Side-chain replacements in a minibinder against a RidA family protein

An arginine stood out on the target, a RidA family protein, as a positive charge beside a stretch of β-sheet rich in alanine, leucine and isoleucine. A 93-residue minibinder was modelled against this surface, facing it with its second and third helices.

Target sequence: MTGQAKVDDTLLADAAYLPGQVANLTRGASVTAQTNEILERINDMLLREGTDKSEIILANIWLRDLASFEEMNRVWGAWMPDGGTPRRATFEDKNLPPMCAVRIDVAASRKSGGRQIF

Starting binder sequence: GPFNVPLPKEAKEKIEKAWEEAHKKGIEEYLKNPGMPIRKFFDIVFEALEKTLEKILKDYVKDEKLRKQLAEQLASEGMMPVLKAVNELRKQQ

Folding the sequences together gives this model.
Amino acid sequence: MTGQAKVDDTLLADAAYLPGQVANLTRGASVTAQTNEILERINDMLLREGTDKSEIILANIWLRDLASFEEMNRVWGAWMPDGGTPRRATFEDKNLPPMCAVRIDVAASRKSGGRQIF
Amino acid sequence: GPFNVPLPKEAKEKIEKAWEEAHKKGIEEYLKNPGMPIRKFFDIVFEALEKTLEKILKDYVKDEKLRKQLAEQLASEGMMPVLKAVNELRKQQ
Repeated sequence: MTGQAKVDDTLLADAAYLPGQVANLTRGASVTAQTNEILERINDMLLREGTDKSEIILANIWLRDLASFEEMNRVWGAWMPDGGTPRRATFEDKNLPPMCAVRIDVAASRKSGGRQIF
Repeated sequence: GPFNVPLPKEAKEKIEKAWEEAHKKGIEEYLKNPGMPIRKFFDIVFEALEKTLEKILKDYVKDEKLRKQLAEQLASEGMMPVLKAVNELRKQQ
């Protein structure tokens, strides 16, 4: 049997998994507007989970039309600076919800001791 | 870029099996060493999955650069359920 601290070691970062995010307010607007809304929401959700975008491990991006890749990527690059970037993959999905051009799935590590206590 | 490379049904089935094996490996690695930092855990499982996928793709994609890019993308897709499952296990105590 392992020592008690190893199984109960909450000092280890958990993954924070965010359900796939799509635009709500900017549905039907440009890929730029939708991507900005999604990334702002992801940032806020990560902060609530006690982490931030620097801790993103993996991002999967789904575009209704791959022709939008460069536009989406420009917004992403402005949001996520160079270097230490997460693993990222981009796919096409023609079946996104109506008027949604982008969906982003994110997993991040939690910072050690970053959970909020209320 | 090579985001949507068509593959025959046989290749897709092999990829799905590789994803299933990565999911099992991820759970097994977590249970063996629940103290492993999540980033190290991710790197171990991702690298194994990526290598497996690249081997599968050798029979279908001859361009080495395209093959490596596609393997990386498919590994990213397959790893999200693994990370989700580990996160759920940690929440259960």

All structures and outcomes were computed rather than measured, with each replacement judged by how a structure prediction rated the resulting interface. Every candidate was made from the running best, initially the starting binder, and compared with it.

The first candidate carried S76T in helix 3, where the serine's backbone hydrogen-bonded to target N60. Predicted affinity was essentially unchanged, and the serine stayed. The threonine lay against target L58, R87, R88 and A89, but the bond to N60 was gone, as was one from binder N87 to the backbone of target A15. Added packing may have offset the lost polar contacts.

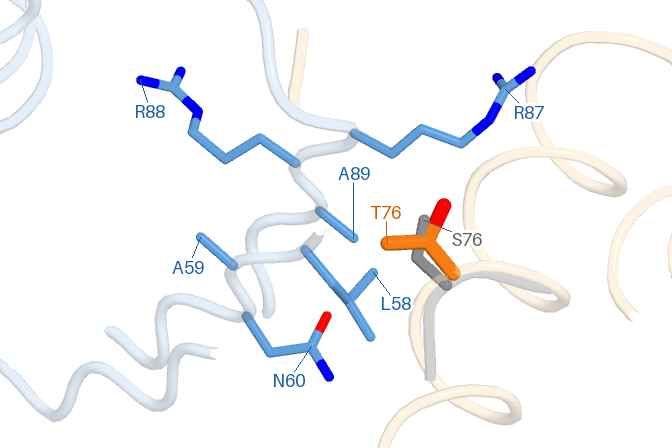
S76T among target L58, N60, R87 and A89, with the old side chain in gray, the new one in orange and target residues in blue. In every panel, a dashed line is a polar contact in that particular model; the text goes by what most predictions agree on, which may be fewer bonds.

K84R exchanged a helix 3 lysine that rested on target Y17. By the model, binding was about as likely as before, so the replacement was set aside. The arginine kept that contact and added a hydrogen bond to Y17, suggesting that either long, positively charged side chain could serve here.

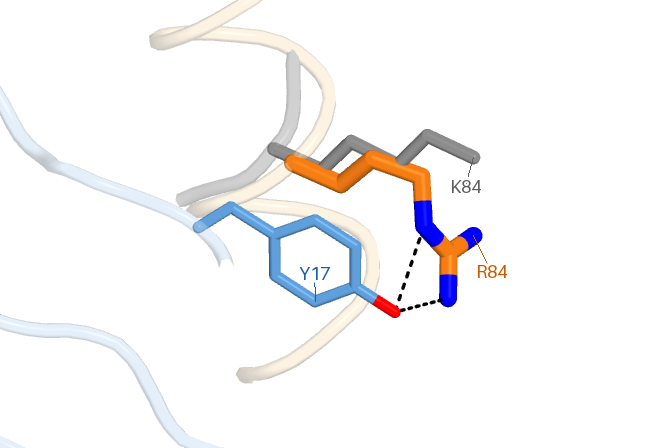
K84R beside target Y17.

Near the end of helix 3, R90M replaced an arginine that formed a salt bridge with target D14 and a hydrogen bond to the backbone of target L12. The predicted effect was neutral, and the starting binder remained the running best. Methionine settled against target A13 and A15 instead. The salt bridge appeared dispensable, as exposed ion pairs often are when water competes for both partners.

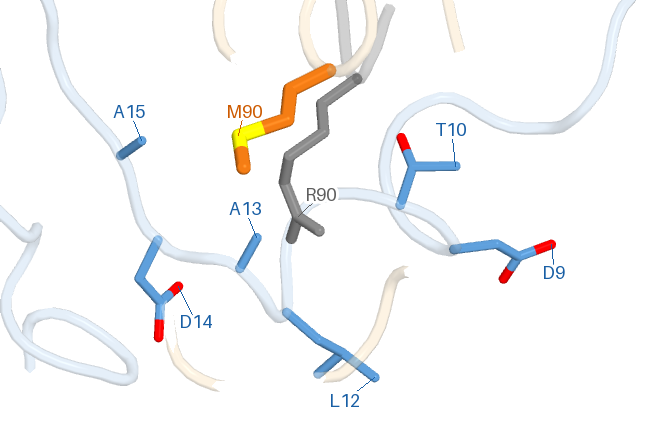
R90M with target L12, A13, D14 and A15.

R90Q changed the same arginine, the partner of target L12 and D14. Predicted affinity rose, and this candidate became the running best. The glutamine hydrogen-bonded to the backbone of target A15, while binder M80 reached target N60 and binder N87 reached target Y17. Those neighboring gains had also accompanied R90M, so the likelier advantage was the amide, whose length and polarity seemed to suit the target's exposed backbone.

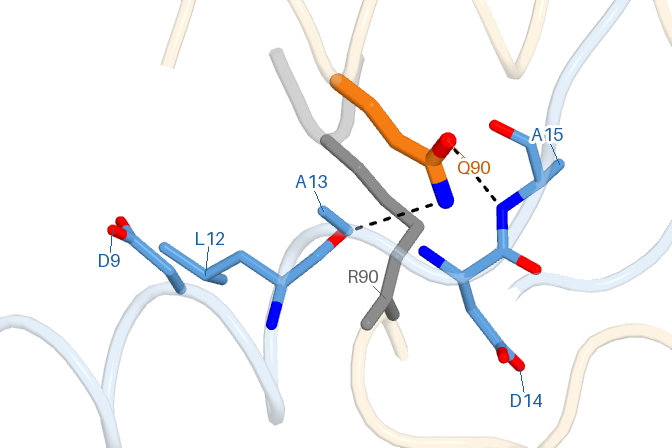
R90Q alongside target residues L12 through A15.

In helix 2, I38H replaced an isoleucine nestled among target D14, A15, I57 and S109. Predicted binding was much weaker. Histidine retained only D14 and S109, and binder N87 lost its contacts with target A15 and Y17. A flat, polar ring was probably a poor substitute for a branched hydrocarbon against the target's alanine and isoleucine.

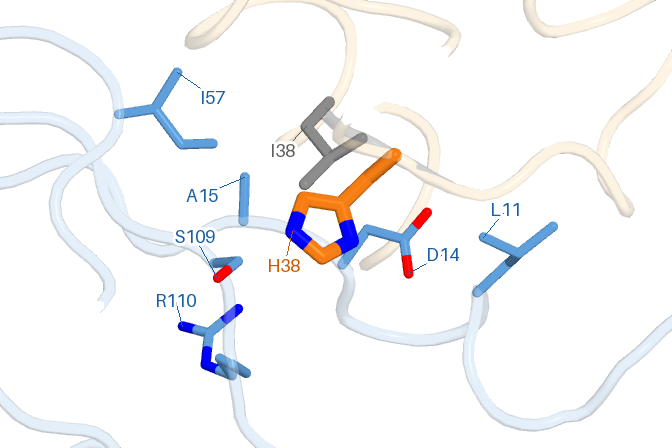
I38H amid target D14, A15, I57 and S109.

R39W altered the next binder residue, which in the running best leaned on target I57. The replacement was expected to reduce affinity sharply. Tryptophan still touched I57 and gained both packing and a hydrogen bond with target S109, so the contacts did not explain the result. The arginine had paired with target E55 in the starting model, which left the loss of a complementary charge as one possibility.

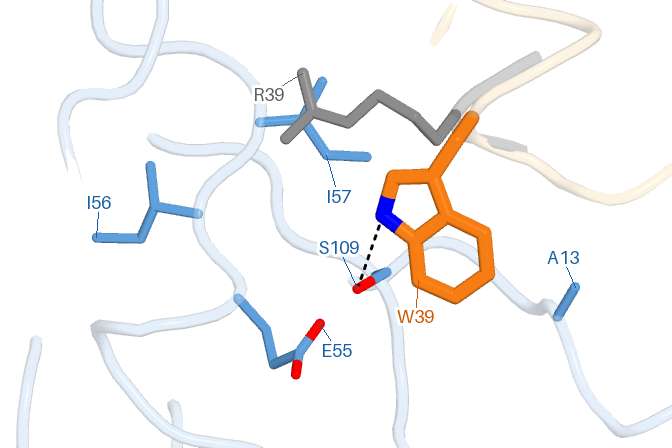
R39W near target E55, I57 and S109.

Q73V replaced a helix 3 glutamine that touched target A89 and hydrogen-bonded to the backbone of target T90. The predicted effect was strongly negative. Valine made nonpolar contact with target A89 and F91 but no hydrogen bond, and the link from binder N87 to target A15 also disappeared. Shorter reach, lost polarity and the poor helix-forming tendency of a β-branched residue could each have contributed.

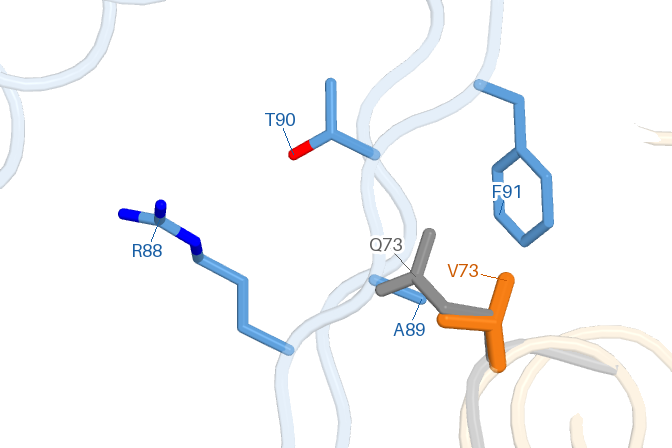
Q73V with target A89, T90 and F91.

Q73Y put an aromatic ring in place of that glutamine beside target A89 and T90. By the model, this candidate was far less likely to bind. Its placement was too uncertain for new contacts to be read. The ring may have been too bulky, and together with the valine result it suggested a preference for a slender, flexible side chain.

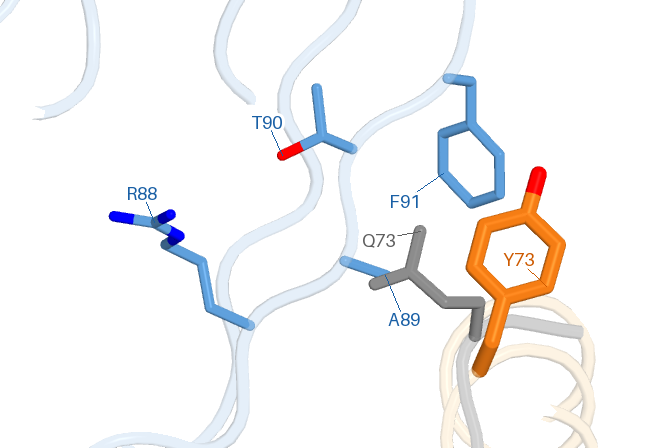
Q73Y and target residues R88 through F91.

K84L returned to the binder lysine lying on target Y17. Predicted affinity fell. Leucine still met the ring, but binder L83 drew away from target L58 and A107, and binder N87 lost its hydrogen bond to target A15. A shorter, branched side chain may have changed how this part of helix 3 sat on the sheet.

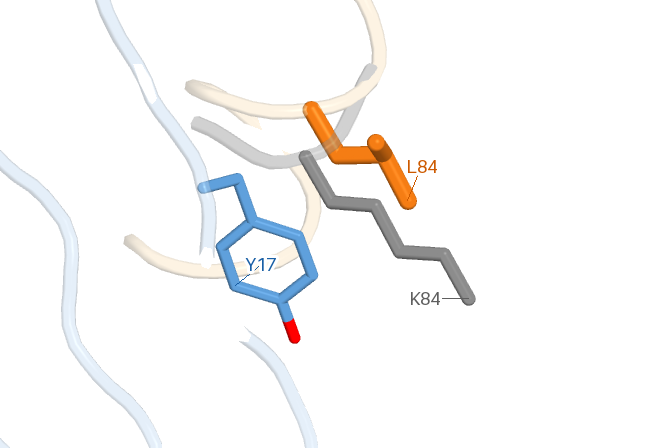
K84L next to target Y17.

E72L replaced the helix 3 glutamate that formed a salt bridge with target R87, the arginine beside the nonpolar patch. A large drop in predicted affinity followed. Leucine found no lasting partner on the target, and binder I38 lost contact with target I57. Binder D43 paired with the arginine instead, but apparently could not make up for a negative charge supplied from position 72.

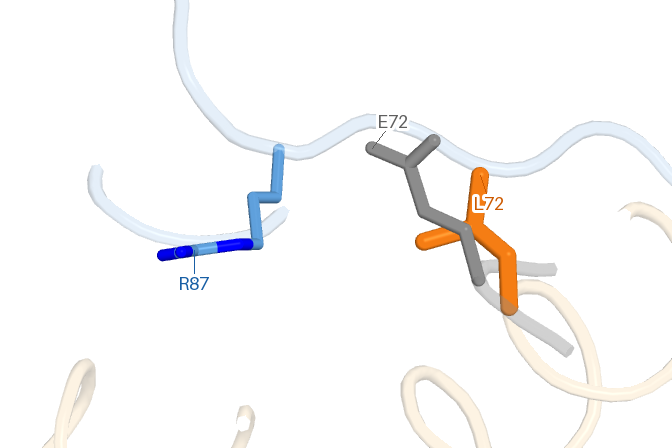
E72L with target R87.

With K84Y, the lysine against target Y17 became a tyrosine itself. The predicted effect was negative, and the binder carrying only R90Q remained the running best. The tyrosines touched, but binder N87 and Q90 both lost their hydrogen bonds to the backbone of target A15. Since arginine had been tolerated earlier and leucine had not, flexibility or positive charge seemed more useful here than extra hydrophobic surface.

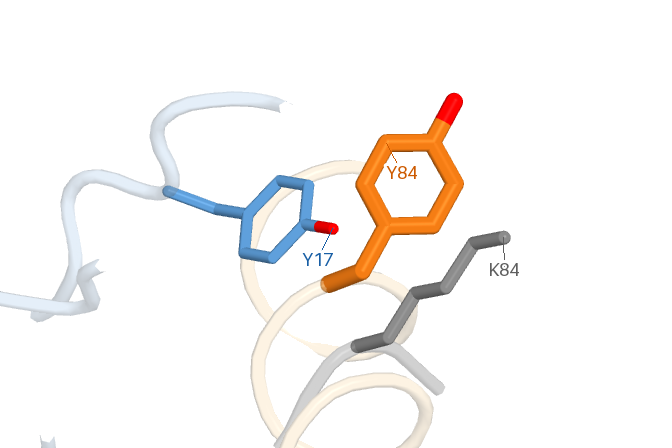
K84Y alongside target Y17.

F3V shortened a residue in the binder's N-terminal loop that had no persistent contact with the target. Predicted binding was stronger, making F3V+R90Q the running best. Valine made no persistent contact either. Binder P2, however, now touched target T90, while binder Q73 gave up its contact with target A89 and its hydrogen bond to target T90. The smaller residue may have let the loop settle differently, though the contacts offered no firm explanation. That hydrogen bond appeared not to be essential, at least in this setting.

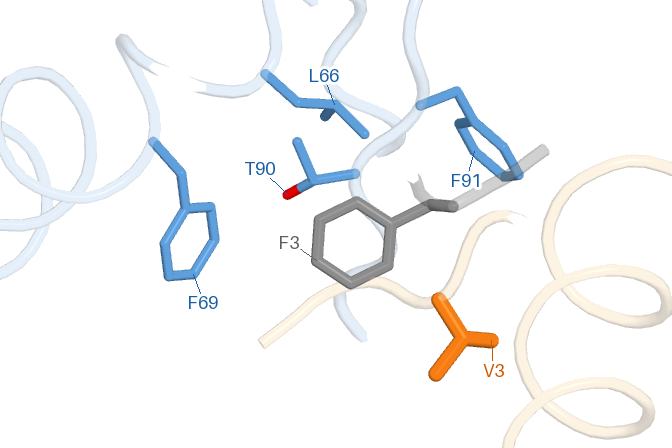
F3V shown with target L66, F69, T90 and F91.

P2A changed the adjacent binder proline, which lay against target L66, F69 and T90. The model made this candidate less likely to bind. Alanine kept F69 and T90 but no longer reached L66. The proline ring probably offered both more nonpolar surface and a stiffer loop.

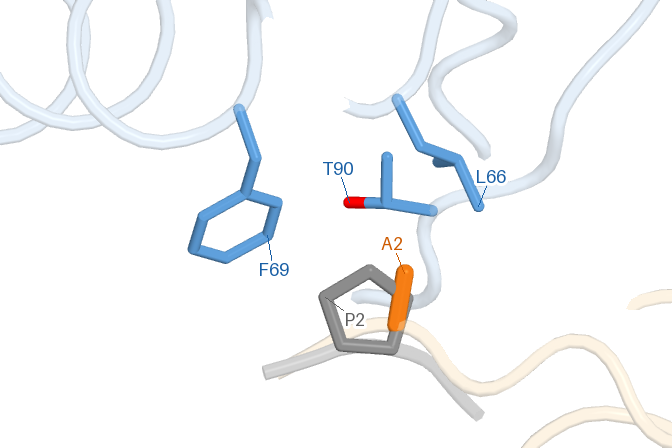
P2A beside target L66, F69 and T90.

In helix 3, L83E replaced a leucine seated on target L58 and A107. Predicted affinity fell steeply. The binder shifted to a different pose, with the glutamate against target P19 and binder Y30 meeting target T10, L11 and D14. Binder F42 left target L58 and R87, and the salt bridge from binder E72 broke. The cost of burying a carboxylate on a nonpolar patch was the likely cause of the rearrangement.

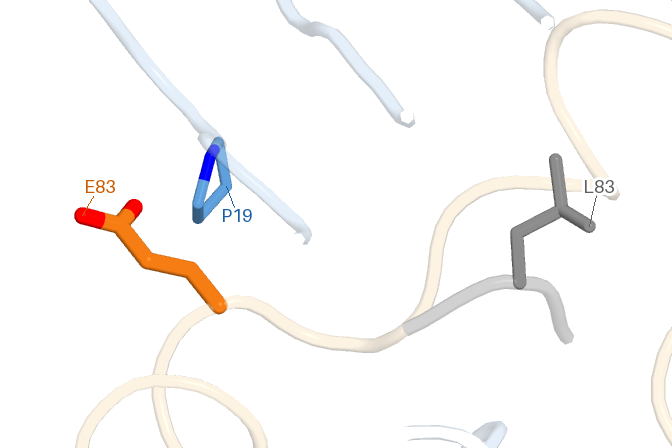
L83E near target P19, with the old binder superimposed on the new pose.

V86M lengthened a helix 3 valine that only grazed target A13. Predicted binding stayed about level, and the valine was retained. Methionine formed no consistent contact with the target, although binder M80 picked up target A59. Position 86 seemed to lie too far toward the rim for the added length to matter.

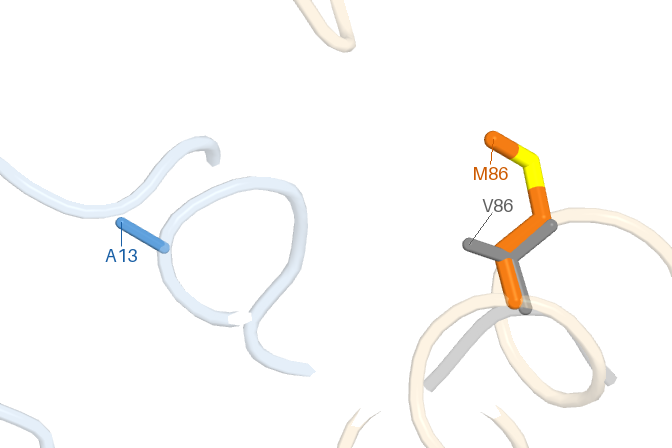
V86M with target A13.

M80S replaced the helix 3 methionine that stretched across target Y17, L58, N60, D105 and V106. This was expected to reduce affinity greatly. The new serine hydrogen-bonded to target N60, as did binder S76, but the broad packing vanished, along with the bond from binder N87 to target A15. A small hydroxyl group presumably could not replace a long, pliable side chain fitted to the face of the sheet.

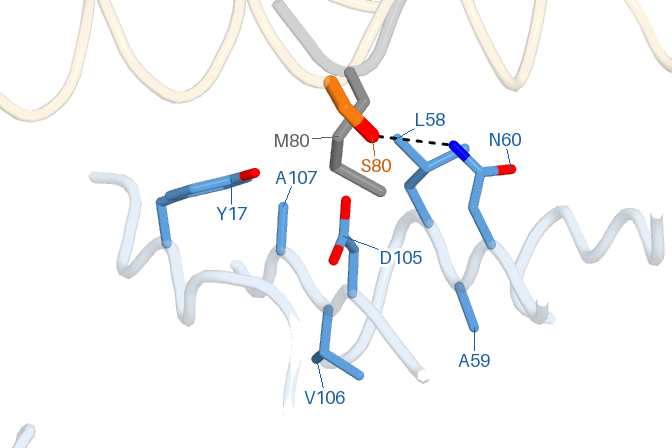
M80S among target Y17, L58, N60, D105 and V106.

S76T was then made on the F3V+R90Q background, where the serine's backbone still bonded to target N60. Predicted binding was weaker, and the replacement was dropped. As before, threonine traded that bond for packing against target L58, R87, R88 and A89. The contacts did not show why a trade that had been neutral in the starting binder now carried a cost. Perhaps the altered interface had less room for the extra methyl group.

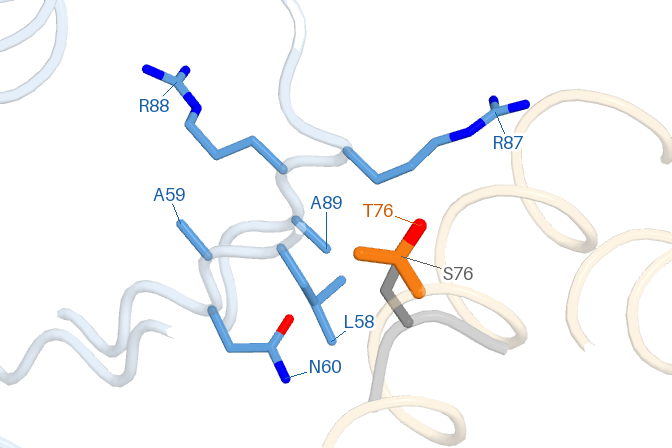
S76T on the F3V+R90Q background, with target L58, N60, R87 and A89.

N87Y replaced the helix 3 asparagine that hydrogen-bonded to the backbone of target A15 and touched target Y17. The predicted effect was positive, and the replacement was kept. Tyrosine lay along target A15, A16 and Y17, while binder Q90 exchanged its packing against target D14 for a hydrogen bond to that residue's backbone. The broad ring probably covered the small alanines well enough to outweigh the asparagine's lost bond.

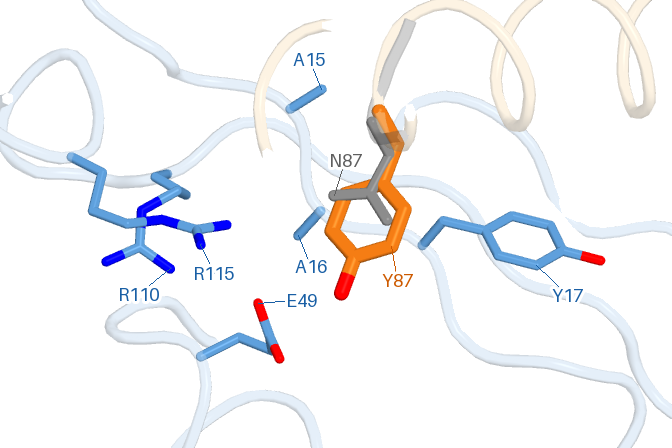
N87Y beside target A15, A16 and Y17.

The best design overall was F3V+N87Y+R90Q. Its interface was modelled with confidence, and its predicted binding was far stronger than that of the starting binder.

Final binder sequence: GPVNVPLPKEAKEKIEKAWEEAHKKGIEEYLKNPGMPIRKFFDIVFEALEKTLEKILKDYVKDEKLRKQLAEQLASEGMMPVLKAVYELQKQQ

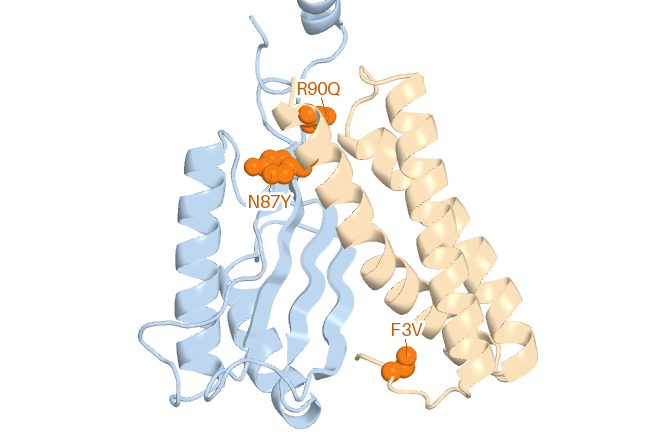
The whole final complex, with the target in pale blue, the binder in pale orange and the side chains changed by F3V+N87Y+R90Q as orange spheres.

Taken together, the predictions favored a binder that covered the target's sheet with sizeable nonpolar side chains: I38 against target A15 and I57, M80 reaching from target Y17 to N60, and L83 on target L58 and A107. Binder F42 and F46 added packing around target R87, though neither was varied. Around this core, the model preferred an acid at binder position 72 to pair with target R87, arginine at 39 near target E55, glutamine at 73, a small serine at 76, and lysine or arginine at 84 beside target Y17.

At the edges, the predictions favored an aromatic ring at binder position 87 along target A15 to Y17, a neutral amide at 90 to meet the backbone of target D14 and A15, and proline at 2 followed by valine rather than phenylalanine. They disfavored polar or charged replacements at 38, 80 and 83, loss of the acid at 72, and branched hydrophobic or aromatic replacements of the kinds tried at 39, 73 and 84. An added hydrogen bond did not by itself raise predicted affinity, and at position 80 it did not make up for lost packing.